# A two-helix minibinder against a CheY-like chemotaxis protein

The target was a CheY-like chemotaxis protein from Gammaproteobacteria, or possibly one domain of it: MQQTPFRIATIQDDSEDNRLLARIFARDEFDVSSFETPRELIQYMRIQPVPHCVITDLTIKKSSGVELIEKIRHNTRWKDVPILVLAKSVSKQELIELNRLKINSYIVKPYQPPRLFSDVLKLLGLEVVTEKKAVKRKVLKH

The starting design was a 66-residue minibinder: SRRRRLARQLVQALRQVEFPIMEALLKAVRARYGDGPEGERRKERIRQLVDRVFFRVRRAIRRALA

Structure prediction before any mutation:
Amino acid sequence: MQQTPFRIATIQDDSEDNRLLARIFARDEFDVSSFETPRELIQYMRIQPVPHCVITDLTIKKSSGVELIEKIRHNTRWKDVPILVLAKSVSKQELIELNRLKINSYIVKPYQPPRLFSDVLKLLGLEVVTEKKAVKRKVLKH
Amino acid sequence: SRRRRLARQLVQALRQVEFPIMEALLKAVRARYGDGPEGERRKERIRQLVDRVFFRVRRAIRRALA
Repeated sequence: MQQTPFRIATIQDDSEDNRLLARIFARDEFDVSSFETPRELIQYMRIQPVPHCVITDLTIKKSSGVELIEKIRHNTRWKDVPILVLAKSVSKQELIELNRLKINSYIVKPYQPPRLFSDVLKLLGLEVVTEKKAVKRKVLKH
Repeated sequence: SRRRRLARQLVQALRQVEFPIMEALLKAVRARYGDGPEGERRKERIRQLVDRVFFRVRRAIRRALA
């Protein structure tokens, strides 16, 4: 039986930043969809399957990442999707909003690619198998 | 490289084709089965099927142009 990939949606206003995320997850186990605007993600959200994880900037040009996350949390299908936030800094008020929106994962930029990869695996309930450096589902036990 | 850029362009074009196909299929399911629980289950089956098909095509393109 062919294994389906983990779907990751990324939203950053800089196309090179999105390409970096795509390269970090450039493995057969992942399928990355990249968006540069909240509008693009919202259109995708209306019809496409729920991704296994969303990675978003906290600030997206003229838009608030908090507002995007709020829209995701109010969508019937996407409301529980794991979200990892990337930010240059996070204010106390922003932390309060992120907690209200059930965001437990954020990384302050600049980030190290291996750390981002590891944090996303944790959100997915996965770990890297060291022998072959492969990604496996649900290797954690009771 | 030129092959990597071509692969990226073709994958991007496929995403543009996937959207209207998915939208049309979901509209047809809604028209036939409505917006209740059964309609939602059938729409989710279609979303997963279409996504799986297009993922396989994107992967095949990347492998062919690697």

The site on the target included strand residues R7 and D31 to F35, a helix bearing Q43, R46 and I47, and loops carrying T4, P5, D28, P49 and R77. The binder's helix 1 lay against the strand and the helix, while its helix 2 ran from the P49 loop past D31 to D28. All structures and outcomes here are computed predictions, untested by experiment.

Every change was made in the binder, and each mutant was built from and compared with the best design so far, called the working design.

## The D28 loop and the Q43–I47 helix

R59E was expected to weaken binding. The binder's R59, on helix 2, had only grazed the target's Q2 and D28. Glutamate put a negative charge near D28, and the binder's R63 lost its salt bridge to that aspartate. Repulsion between the two carboxylates was a likely cause.

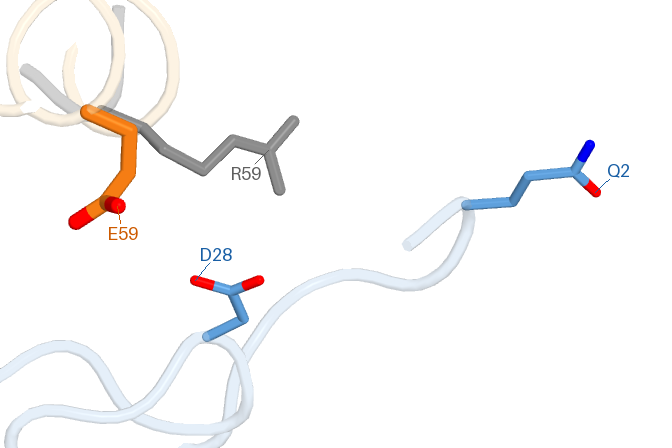
R59E near the target's Q2 and D28, with the old side chain in gray, the new one in orange and target residues in blue. The close-ups each come from a single predicted structure, whose polar contacts are dashed; the text counts only contacts that most of the models share.

Predicted binding strength for the F19Y mutant seemed level with the working design. On helix 1, F19 had rested against the target's Q43 and I47, and tyrosine also reached Y44 and Q48. The binder's E18 gained a hydrogen bond to target Q48, and its E23 a salt bridge to target R46. However, binder R15 lost its bonds to target D31 and the V32 backbone, so gains and losses may have cancelled.

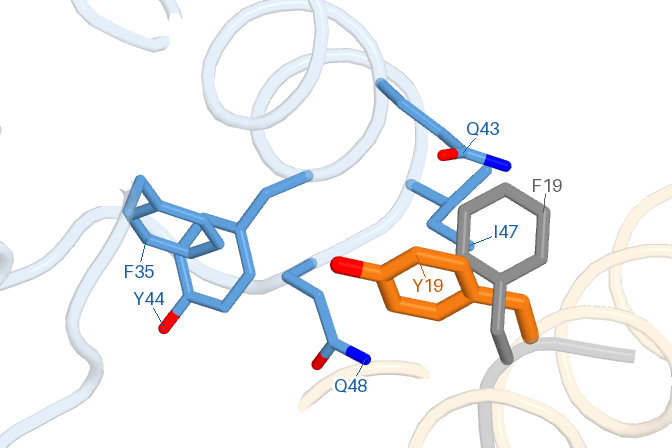
F19Y with the target's F35, Q43, Y44, I47 and Q48.

With F19Y, F55W and R63M together, the modelled interface was likely about as good as the working design's. Tyrosine again added the target's Y44, and tryptophan on helix 2 covered the target's P5 and D31 as F55 had. Methionine gave up the salt bridge to target D28, which suggested that this link was dispensable.

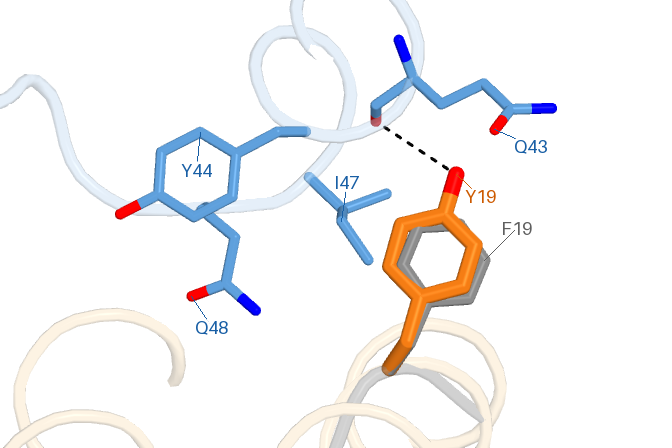
F19Y with the target's Q43, Y44, I47 and Q48.

## Helix 2 along D31 and the P49 loop

Predicted affinity for the V17P, F55Q and R58K mutant fell sharply, and the binder could not be placed reliably. V17 had made no lasting contact with the target, but proline can disrupt a helix. Glutamine removed the ring that had covered target P5 and D31, and lysine shortened a salt-bridge partner of D31. Any of the three could have been responsible.

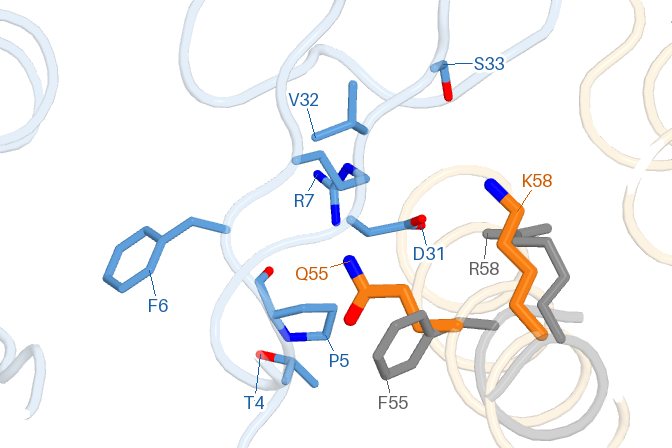
F55Q and R58K laid onto the working design's pose, near the target's P5, R7 and D31.

E23N, Q48D and F55W together were expected to leave binding much as it was. The binder's E23 had only brushed target I47, and asparagine made no persistent contact. The binder's Q48 had been at the fringe of target R7 and P49, and aspartate stayed at the fringe of P49. Tryptophan again lay on target P5 and D31, suggesting that either aromatic ring suited position 55.

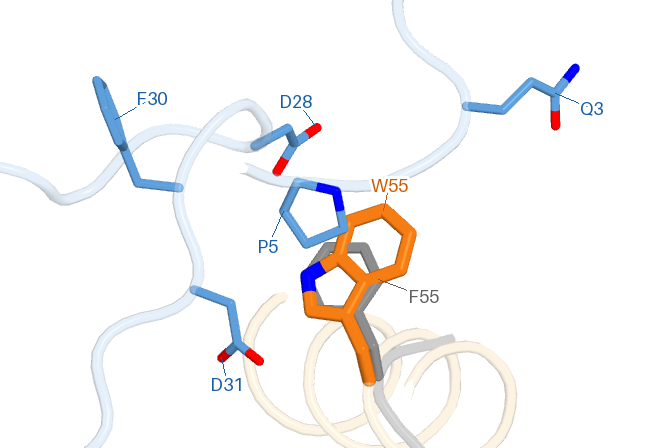
F55W with the target's Q3, P5, D28, F30 and D31.

Predicted binding strength for the R47W, Q48W and R56H mutant seemed far below that of the working design, with no dependable binding geometry. The binder's R47 had donated a hydrogen bond to the backbone of target I47 and lain against P49 and R77. The other two positions had contributed little or no contact. Losing the arginine was a plausible cause, though two adjacent tryptophans might also have crowded the loop.

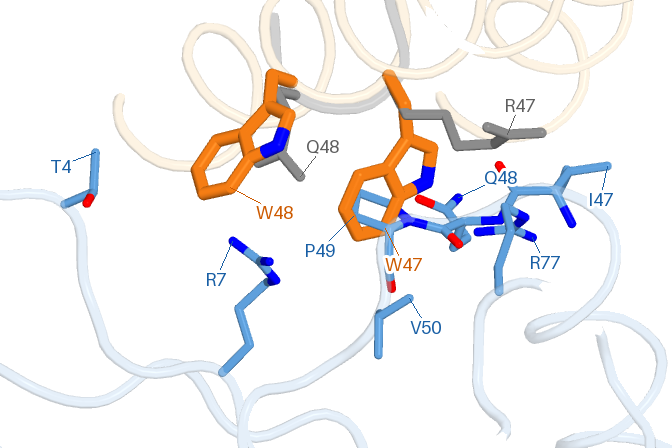
R47W and Q48W laid onto the working design's pose, near the target's I47, Q48, P49 and R77.

With R58L, the modelled interface was likely far worse than the working design's, and the binder's position became uncertain. R58 had formed a salt bridge with the target's D31, which leucine could not replace. Because this change came alone, it was direct evidence that position 58 mattered, probably by supplying a charged partner for that aspartate.

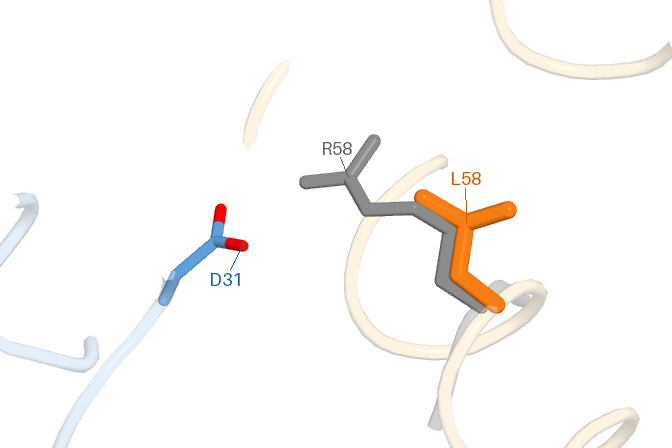
R58L beside the target's D31.

Predicted affinity for the R52S mutant stayed about the same. The binder's R52 had leaned on the target's T4, and the short serine no longer held that contact. Unlike the neighbouring salt bridge to D31, this packing apparently added little.

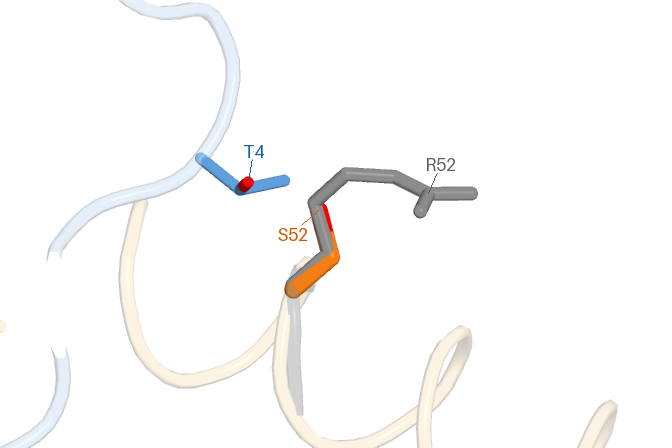
R52S beside the target's T4.

## Arginines on both helices

R15F, R47P and R58Y together were expected to weaken binding greatly, and no trustworthy arrangement of the complex emerged. The binder's R15 had paired with target D31 and hydrogen-bonded to S33 and the V32 backbone. This mutant therefore removed both salt bridges to D31, along with R47's hold on the target's I47 backbone, and put a proline into helix 2. Their separate costs could not be untangled.

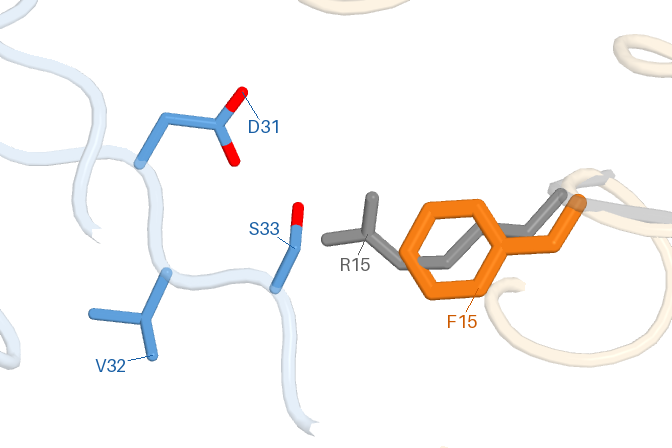
R15F laid onto the working design's pose, near the target's D31, V32 and S33.

Predicted binding strength for the E23R, R47Q and R63K mutant seemed much lower than for the working design, and its docking was again uncertain. Position 23 reversed its charge near the target's R46, and position 63 kept its charge on a shorter side chain. Glutamine at binder position 47 may have been too short to span the target's I47 backbone, P49 and R77. Every replacement of R47 had now accompanied a large predicted loss, though always alongside other changes.

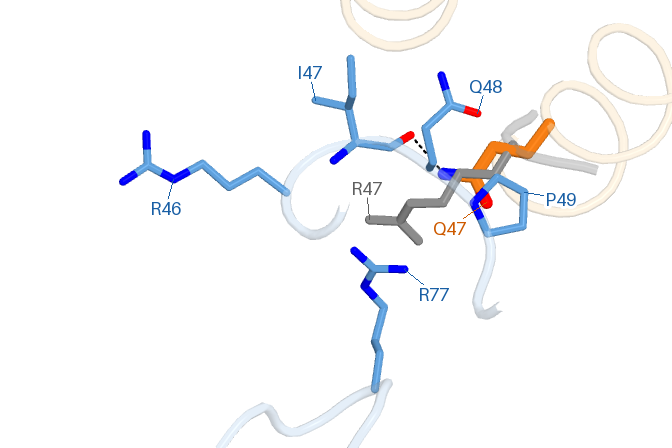
R47Q with the target's R46, I47, Q48, P49 and R77.

With R15Q, the modelled interface was likely worse than the working design's. The arginine's bonds to target D31, V32 and S33 disappeared, and glutamine made only glancing contact with F35. A shorter, neutral side chain apparently could not grip the strand as well.

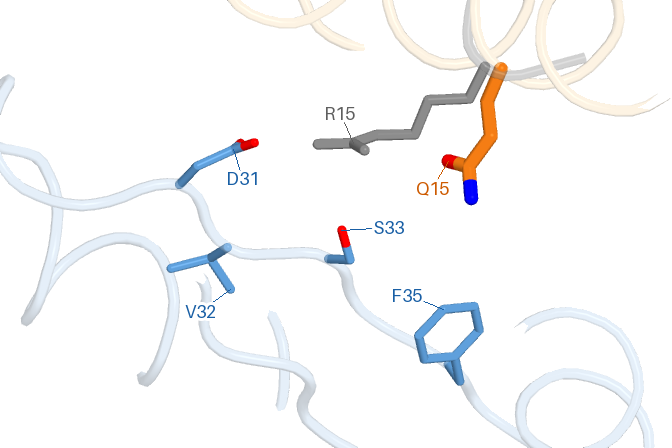
Close-up of R15Q with the target's D31, V32, S33 and F35.

Predicted affinity for the R56N mutant was essentially unchanged. Neither side chain at this helix 2 position stayed in touch with the target. Elsewhere, binder R8 no longer sat near the like charge of target R19, and binder R15 stopped packing against S33, with no evident net effect.

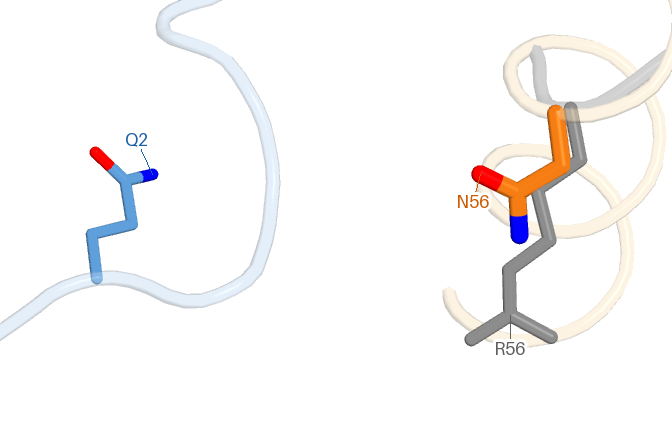
R56N near the target's Q2.

## Helix 2 between P49 and D28

M22A, D51W and R59Y together were expected to improve binding, and this mutant became the working design. The binder's D51 had formed a salt bridge with target R7 but also sat near the negative D31. Tryptophan spread over the target's T4, P5, R7, Q48 and P49 and hydrogen-bonded to D31, so a broad ring with a donor NH plausibly suited this spot. Tyrosine at 59 both rested on and hydrogen-bonded to target D28, while alanine at 22 kept methionine's contact with target I47.

The surroundings shifted too. Binder E18 gained a hydrogen bond to target Q48, and binder E44 a salt bridge to target R77. Binder R47 moved its backbone hydrogen bond from target I47 to R46, and binder R15 released target D31 and V32. No single change could be given the credit.

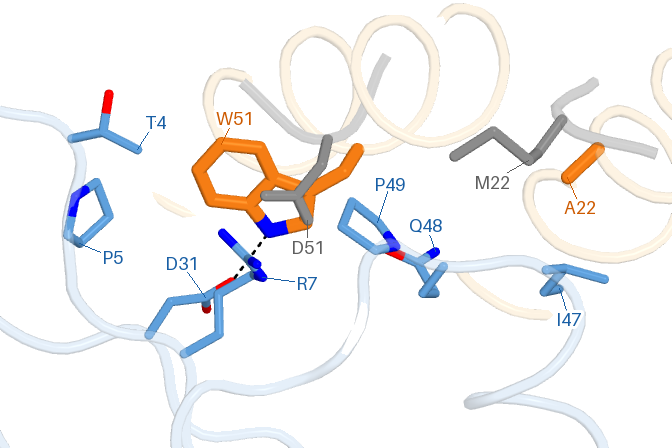
D51W and M22A with the target's T4, P5, R7, D31, I47, Q48 and P49.

Predicted binding strength for the Y33L, Q48D and Y59R mutant seemed lower than for the new working design. Binder position 33 had no regular target contact with either side chain, and aspartate at 48 loosened the packing on target P49. Arginine at 59 lost both of tyrosine's interactions with target D28, despite its complementary charge. Since Q48D had been tolerated in an earlier combination, losing Y59 was a reasonable suspect, although Y33L might have affected the binder's own fold.

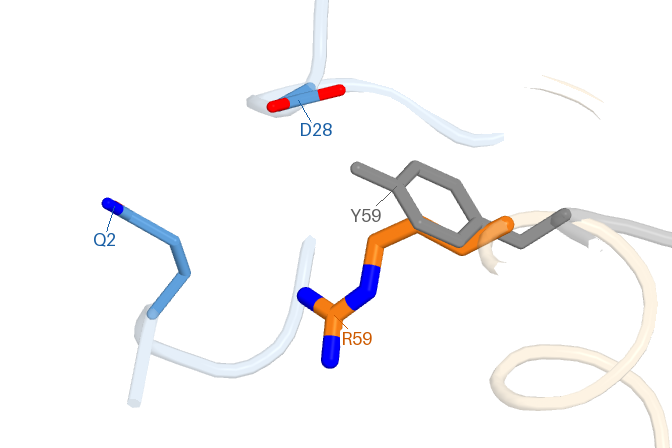
Y59R near the target's Q2 and D28.

## Helix 1 against Q43 and I47

With L26F, the modelled interface was likely on a par with the working design's. Both side chains sat against the target's I47, so either hydrophobic shape seemed to serve. Binder R15 gained a hydrogen bond to the target's S34 backbone, while binder E44 lost its salt bridge to target R77.

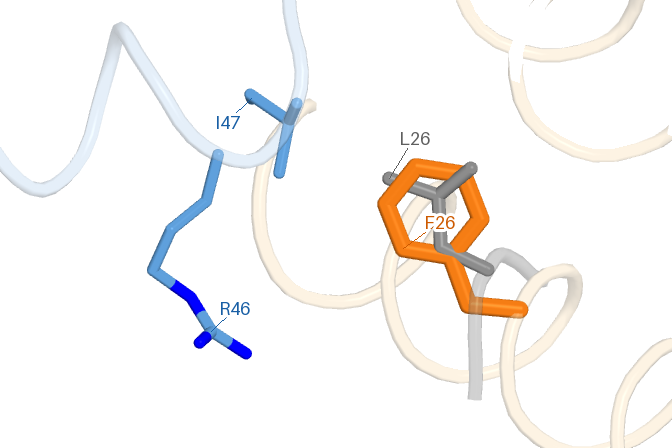
L26F with the target's R46 and I47.

Predicted affinity for the F19I mutant went up, and it became the working design. Phenylalanine had by then been touching the target's Q43, Y44 and I47, whereas isoleucine touched only Q43. Binder R15 gained the hydrogen bond to the target's S34 backbone, but that had also appeared with L26F without benefit. The contacts alone did not explain the improvement.

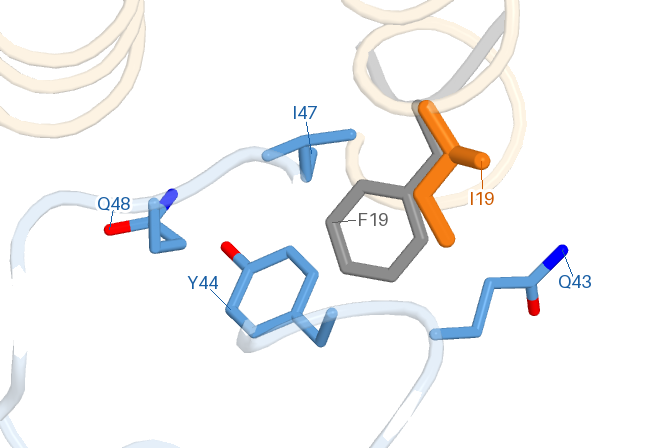
F19I with the target's Q43, Y44, I47 and Q48.

R4K, E18R and I19V together were expected to weaken binding substantially. Binder position 4 remained clear of the target, and arginine at 18 kept glutamate's hydrogen bond to target Q48. Valine traded the target's Q43 for Y44 and I47, while binder R8 left target R19 and binder W51 left target Q48. The charge reversal or the smaller side chain may have unsettled helix 1, but these modest shifts did not clearly account for so large a loss.

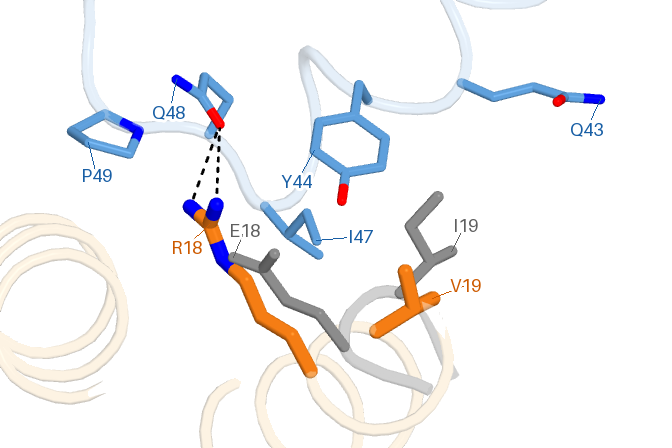
E18R and I19V with the target's Q43, Y44, I47, Q48 and P49.

## The whole interface

The best design carried F19I, M22A, D51W and R59Y: SRRRRLARQLVQALRQVEIPIAEALLKAVRARYGDGPEGERRKERIRQLVWRVFFRVRYAIRRALA

It was predicted to bind far better than the starting design, and its interface was modelled with confidence.

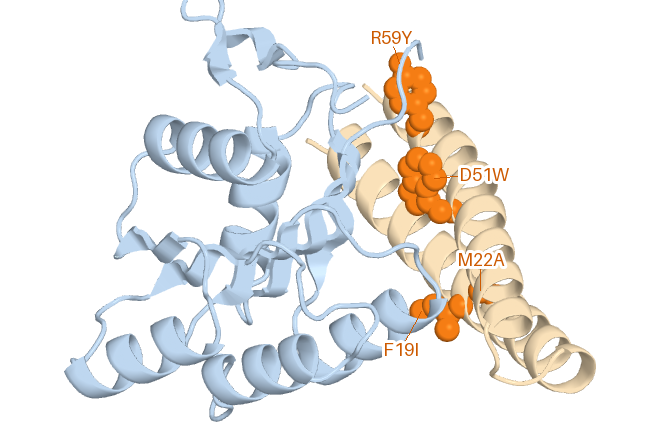
The final complex, with the target in pale blue, the binder in pale orange and side chains that differ from the start as orange spheres.

## What this target wants

On helix 2, the predictions favor arginine at binder position 58 to pair with the target's D31, joined in the final design by binder R62. They favor an aromatic ring at 55 over target P5 and D31. With evidence only from combined changes, they also favor tryptophan at 51 between target P5 and P49, tyrosine at 59 against target D28, and arginine at 47 along the target's R46–P49 stretch.

On helix 1, they favor arginine at 15 reaching the target's strand and isoleucine at 19 against target Q43. Positions 22 and 26 covered target I47 with nonpolar side chains of varied size. Binder positions 52 and 56 tolerated smaller polar residues.

The predictions argue against an acid at 59 near target D28, leucine at 58 and glutamine at 15. Helical prolines, replacements of binder R47, and E18R with I19V also call for caution, although none was examined in isolation.